The target is an archaeal HEPN domain-containing protein.

Target sequence: MEKYIENLNKAAAMLQTADHLLYMTYPLIKEKRLLLKILNETYLAALSTVNAILQYEYVYKRISLYKSAQENMSVFKNKCAPRFGITEEQVKGLQTIFELAEKHKTSPFEFVRNNKIVIMSNALHTDTITVEKMKDFIILSKEILRKAETRIKSKQ

Starting minibinder: DDEEDEDLSPEMKEAIRIFVDLVALAMGEDDEGDVEPLKITKEGKEIVMRVVRKYLKKLEKKQ

Folding the sequences together gives this model.
Amino acid sequence: MEKYIENLNKAAAMLQTADHLLYMTYPLIKEKRLLLKILNETYLAALSTVNAILQYEYVYKRISLYKSAQENMSVFKNKCAPRFGITEEQVKGLQTIFELAEKHKTSPFEFVRNNKIVIMSNALHTDTITVEKMKDFIILSKEILRKAETRIKSKQ
Amino acid sequence: DDEEDEDLSPEMKEAIRIFVDLVALAMGEDDEGDVEPLKITKEGKEIVMRVVRKYLKKLEKKQ
Repeated sequence: MEKYIENLNKAAAMLQTADHLLYMTYPLIKEKRLLLKILNETYLAALSTVNAILQYEYVYKRISLYKSAQENMSVFKNKCAPRFGITEEQVKGLQTIFELAEKHKTSPFEFVRNNKIVIMSNALHTDTITVEKMKDFIILSKEILRKAETRIKSKQ
Repeated sequence: DDEEDEDLSPEMKEAIRIFVDLVALAMGEDDEGDVEPLKITKEGKEIVMRVVRKYLKKLEKKQ
């Protein structure tokens, strides 16, 4: 099985997990910590989708790949996304998911207040995680995965 | 000696309460509902204590 197909399959499974956690589990348990697991699953799914697109375009010799994740994200934004019909707004949304997931990973202090999760950086900047943000992230990630699958799997 | 997430000292719990109130004020939010810590690292404890001590020193000068 091609690596880019493995990454598409991983993304689909992770989004199915995130969707189940948000719409089935969270209404039952109502535990805010679950939003962090949803964020992580959605982040990993979005990353697997971007990697699938990059690997596919590399195999077909349309791009070069670099060691730096930052450079590869620039290649994705400037060369791959337009070819897949992924809009600039969708790319900005992906970057927001990646940035928030990294902030959560490195945050020294996180807490629940006013029905939302507050993530604080070591520079005292704050970000929030809400149910509505997680819904938006899942919708975005599903749309981008659909665009990737349409292009990669329809190319028989 | 990093029983961080399970067993916070009374002093640290009080510092966290003060700190969260300061953050809420900076976010433009009035005091609302309870606060539940989810994660605080050793670095996070140091940051909380540093900010709270600085704040309390300012209160002392105004008194």

All structures and outcomes here come from computed models, not from measurements.

The first round changes the binder by E29->D + E43->R + I47->H. Loop residue E29 forms salt bridges with the target's R113 and K116 and a hydrogen bond with N114. In the binder's second helix, I47 rests against the target's P108 and N122, which E43 only grazes. What follows for predicted binding is impairment, so the starting design remains the incumbent, the best so far. H47 hydrogen-bonds to the backbone of target N122 and R43 adds little, while D29 loses the salt bridges, probably because aspartate is too short.

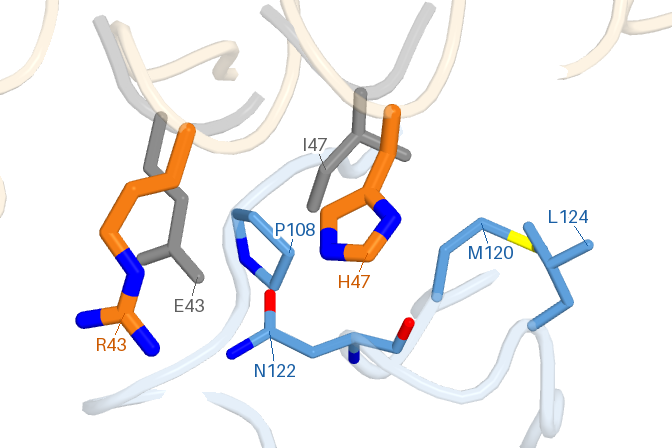
Binder changes I47->H and E43->R near target P108, M120, N122 and L124, with old side chains gray, new ones orange and target residues blue. The close-ups each come from a single predicted structure, whose polar contacts are dashed; the text follows the consensus of the predictions, so the two can differ.

Round two tries E29->D + I40->L + I47->F, where I40, on the binder's strand, lies against target F109. The variant's predicted affinity sinks below the incumbent's. L40 keeps its contact and F47 meets target N122 and L124, but D29 has no stable partner. Its lost salt bridges are a plausible cost common to both rounds.

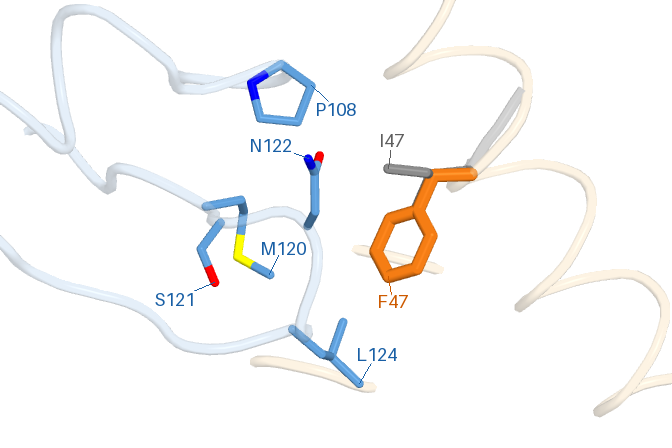
Binder I47->F beside target P108, M120, S121, N122 and L124.

Next comes V20->Y + P37->Y. V20, in the first helix, sits on target F109 and F111, while strand residue P37 brushes R33 and the target strand from F109 to F111. This binder is predicted to stick less well than the incumbent. Y20 keeps the same partners and Y37 leans on F109, but binder F19 loses target L124. The added rings may crowd a surface that is already aromatic.

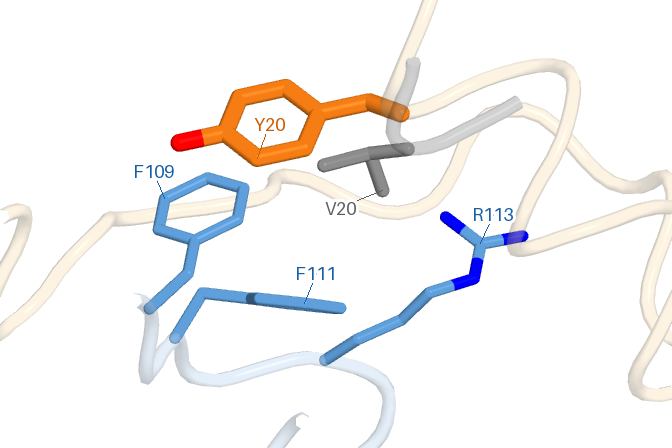
Binder V20->Y with target F109, F111 and R113.

In round four the binder is changed by E36->Q + I40->Y. Strand residue E36 pairs its backbone with target V112 but lies near the like charge of target E31; I40 contacts F109. The modelled result is impaired binding. Q36 removes the like charge and adds side-chain contact with V112, and Y40 stays on F109. These contacts do not explain the decline, although tyrosine may be too bulky at position 40.

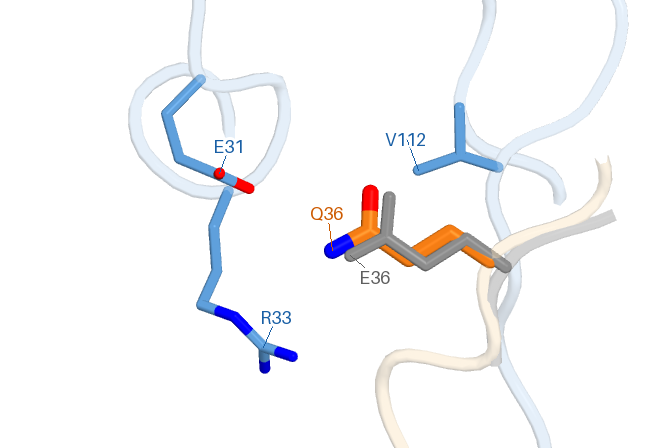
Binder E36->Q with target E31, R33 and V112.

Round five tests V23->Y + E36->Y. V23, in the first helix, scarcely reaches target F111 and T126, and E36 still lies near target E31. The variant's predicted affinity rises above the incumbent's, and both changes are carried forward. Y23 spreads over target F111, R113, V118 and T126, while Y36 keeps the backbone pairing and rests on V112. Filling unused space and removing a repulsion could both help, though the charge also disappeared in round four without an overall gain.

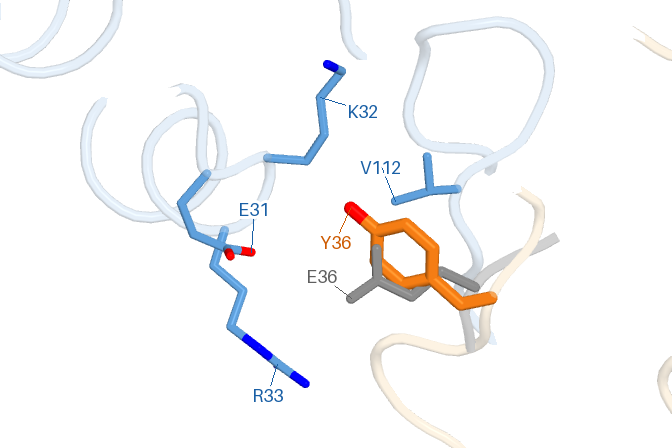
Binder E36->Y with target E31, K32, R33 and V112.

The following variant carries F19->W + I40->L + E43->G. F19, in the first helix, covers target F109, M120 and L124; I40 touches F109, and E43 now touches P108. It is expected to hold the target less well than the incumbent. W19 trades L124 for F111, L40 stays on F109, and G43 almost loses P108. The larger ring may fit poorly, and glycine may loosen the second helix.

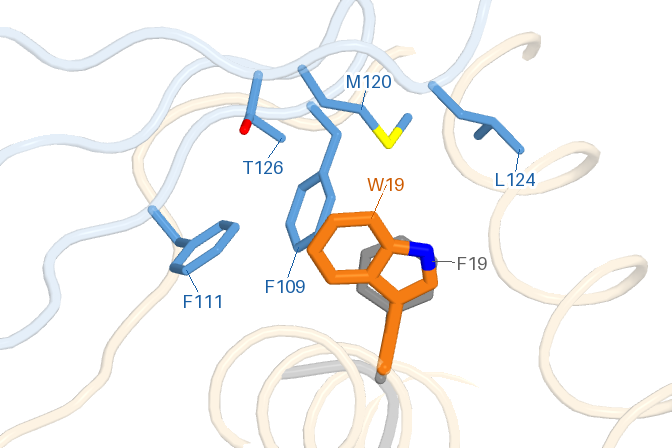
Binder F19->W among target F109, F111, M120, L124 and T126.

Round seven alters the binder by P37->V + I47->L. P37 only skims the target strand, and I47 rests on target N122. Predicted binding is enhanced, and this variant becomes the incumbent. V37 settles on target F109 and L47 on L124. Binder Y23 also shifts, leaving F111, R113 and V118 to contact M120 and hydrogen-bond to T126. Valine suits a strand better than proline, and leucine finds a nonpolar partner, so either may contribute.

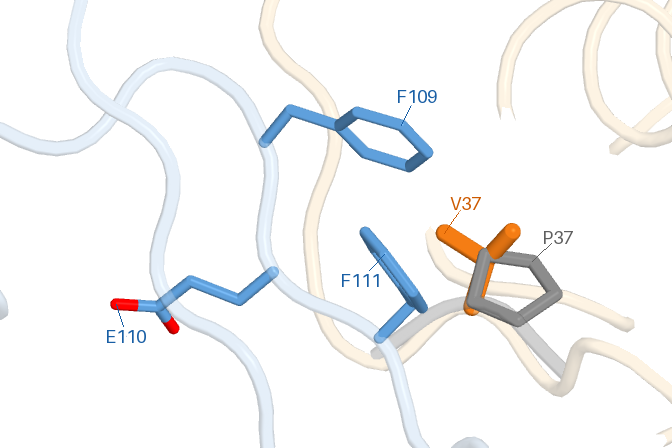
Binder P37->V against target F109, E110 and F111.

Round eight combines E4->L + A24->L + E32->H. E4, in the binder's N-terminal loop, forms a salt bridge with target R33, while helix residue A24 and loop residue E32 graze target R113. The variant's computed affinity falls below the incumbent's. L24 gains contact with R113 and H32 remains marginal, but L4 cannot pair with R33. The lost charge pair may outweigh the added packing.

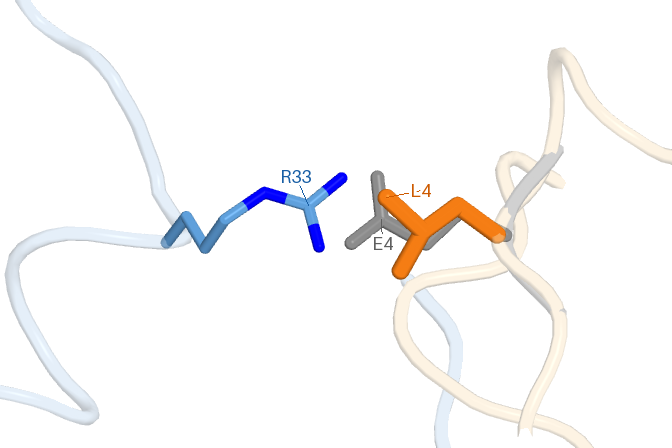
Binder E4->L near target R33.

Round nine brings E4->R + V37->F, replacing the partners of target R33 and F109, respectively. This binder is predicted to stick far less well than the incumbent. R4 has no lasting contact, as might be expected of an arginine placed near another, and F37 only skims the target strand despite its size. Charge reversal and an ill-fitting ring are both plausible causes, the latter echoing Y37 in round three.

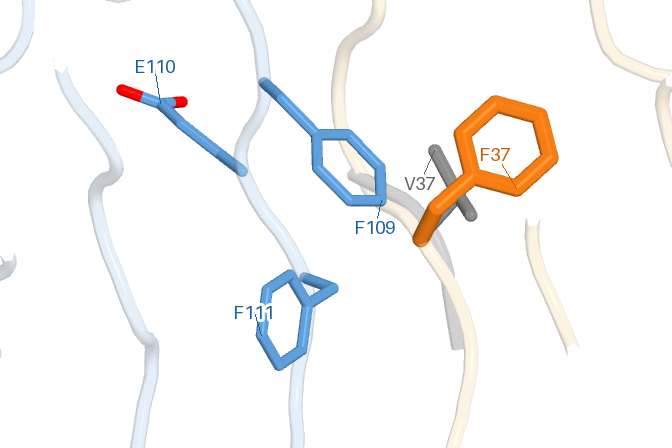
Binder V37->F against target F109, E110 and F111.

The binder is next changed by I16->M + L38->Q. I16, in the first helix, touches target F109. Strand residue L38 nestles among target R33, E110, F111, V112 and I117, with backbone hydrogen bonds to R33 and E110. What follows is a large predicted impairment. M16 stays on F109. Q38 keeps the E110 pairing and reaches target L36, but loses F111, V112, I117 and the hydrogen bond to R33. A polar amide probably suits this largely nonpolar pocket poorly, though M16 may share responsibility.

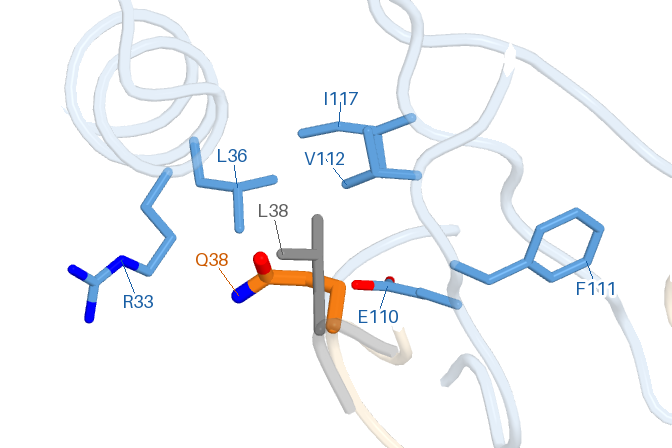
Binder L38->Q among target R33, L36, E110, F111, V112 and I117.

Round eleven tries D21->E + T41->I. In the incumbent, helix residue D21 forms a salt bridge with target R113, and loop residue T41 lies on target P108, hydrogen-bonding to its backbone through both main chain and side chain. Predicted affinity stays about level, and the incumbent is retained. E21 loses the salt bridge, while I41 keeps the packing and main-chain bond. The lost polar contacts may matter little, or isoleucine may compensate for them.

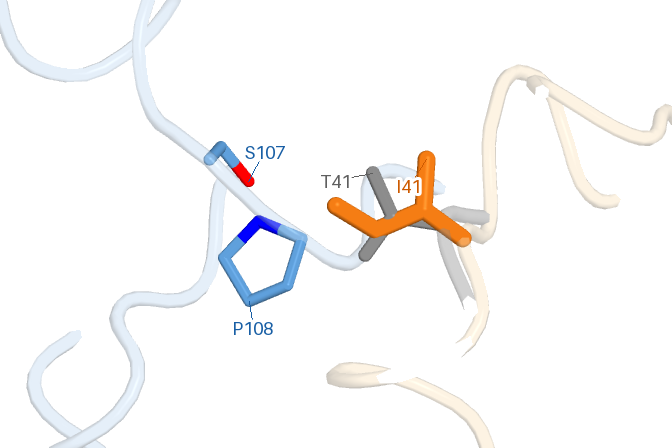
Binder T41->I beside target S107 and P108.

Round twelve pairs L38->A + L47->F, at the pocket beside target V112 and the contact with target L124. The binder is expected to stick about as well as the incumbent, which stays. A38 retains target R33 and the E110 pairing but gives up F111, V112 and I117; F47 remains on L124. Binder E6 and Y36 pick up contacts with R33, perhaps offsetting the loss. Alanine sheds much the same contacts as glutamine did, so lost packing alone is unlikely to explain round ten.

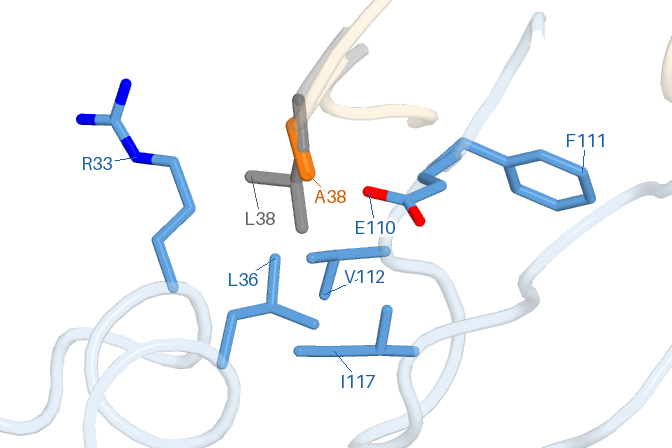
Binder L38->A among target R33, L36, E110, F111, V112 and I117.

In round thirteen the changes are E32->K + L38->M. E32 grazes target R113, and L38 occupies its pocket. The models show essentially no net effect on binding, and neither change is kept. K32 remains peripheral, and M38 preserves all of leucine's contacts except target I117. A flexible nonpolar side chain appears to be an adequate substitute here.

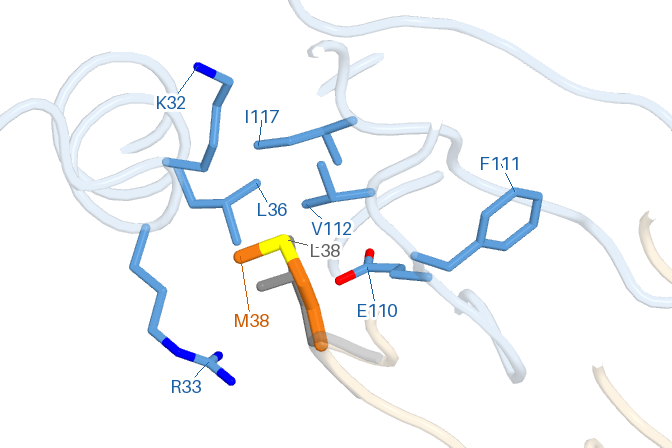
Binder L38->M among target K32, R33, L36, E110, F111, V112 and I117.

Round fourteen introduces D5->N + I16->V. Loop residue D5 has no regular partner on the target, while I16 touches F109. The variant's predicted affinity is roughly level with that of the incumbent, which stands. N5 stays unengaged and V16 still reaches F109, probably explaining the tolerance. Binder Y23 loses its hydrogen bond to target T126, suggesting that this bond is dispensable.

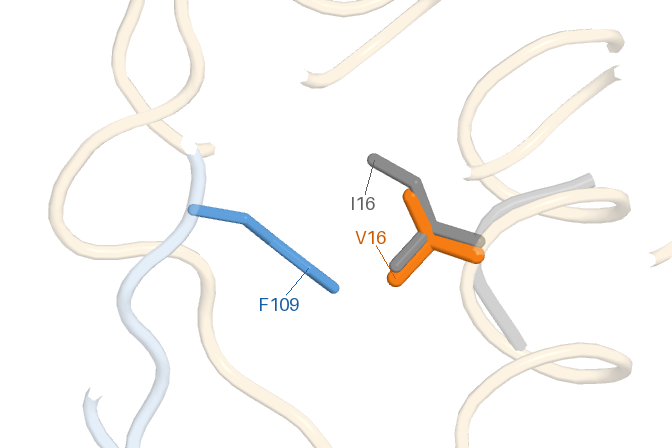
Binder I16->V next to target F109.

The next binder bears V20->P + Y36->V. V20 contacts target F109, F111 and R113, and Y36 pairs its backbone with V112. It is predicted to hold the target far less well than the incumbent. V36 preserves the pairing, but P20 retains only F111, and its binder neighbors I16 and F19 lose target F109 and L124, respectively. Proline lacks the amide hydrogen a helix needs, so a distorted first helix is a likely cause.

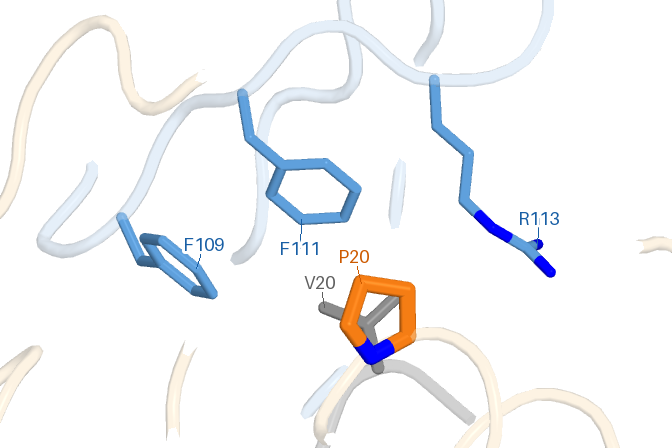
Binder V20->P with target F109, F111 and R113.

Round sixteen changes the binder by F19->Y + V35->I. F19 covers target F109, M120 and L124, and loop residue V35 rests on F111 and R113. Modelled binding is impaired. Both new residues keep the same partners, so the contacts offer no explanation. A hydroxyl in a nonpolar patch, or extra bulk at either position, may be unfavorable.

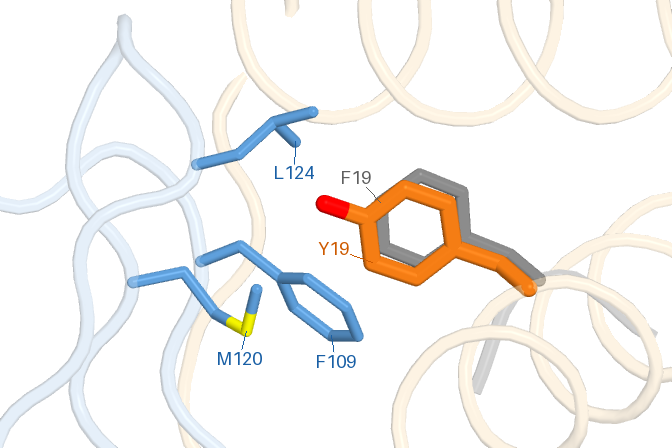
Binder F19->Y with target F109, M120 and L124.

Round seventeen tests F19->V + A24->G + E32->P. F19 spans the same nonpolar patch, while A24 and E32 barely reach target R113. The variant's predicted affinity rises above the incumbent's, and all three changes are kept. V19 touches only target M120, and G24 stays marginal. P32 rests on R113 and forms a backbone hydrogen bond with target N114, while binder Y23 regains F111 and V118 and loses its hydrogen bond to T126. Proline may steady the loop, and less bulk may let the helix settle, but these effects cannot be separated.

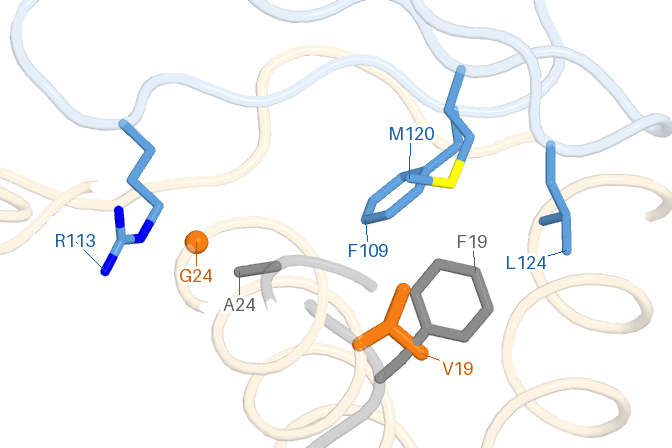
Binder F19->V and A24->G with target F109, R113, M120 and L124.

This last incumbent is the best design overall, carrying F19->V + V23->Y + A24->G + E32->P + E36->Y + P37->V + I47->L. Its interface is modelled with confidence, and it is predicted to bind far better than the starting design.

Final sequence: DDEEDEDLSPEMKEAIRIVVDLYGLAMGEDDPGDVYVLKITKEGKELVMRVVRKYLKKLEKKQ

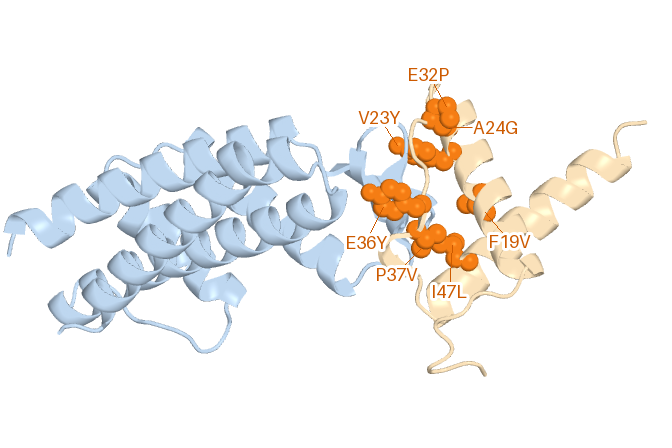
The final complex, with the target pale blue, the binder pale orange and side chains that differ from the start as orange spheres.

For this target, the predictions favor a binder strand that pairs with the exposed edge from P108 to V112, using the backbone of binder positions 36, 38, 39 and 41. They favor modest aliphatic side chains at binder positions 16, 20, 37, 40 and 48 around target F109, and at 19, 47 and 51 over target M120 and L124. Position 38 appears to need a nonpolar residue, though its size can vary. Tyrosine is favored at 23, where it reaches target F111, V118 and T126, and at 36, over V112. In the binder's loop, the preferred arrangement has a glutamate at 29 reaching target R113 and K116, and a proline at 32 beside R113 and N114.

Because the changes came in groups, each preference is an inference. The predictions argue against aromatic rings at binder positions 20, 37 and 40, tryptophan or tyrosine at 19, proline at helical position 20, glutamine at 38, shortening E29, and replacing the acid at position 4, near target R33, especially with a positive charge.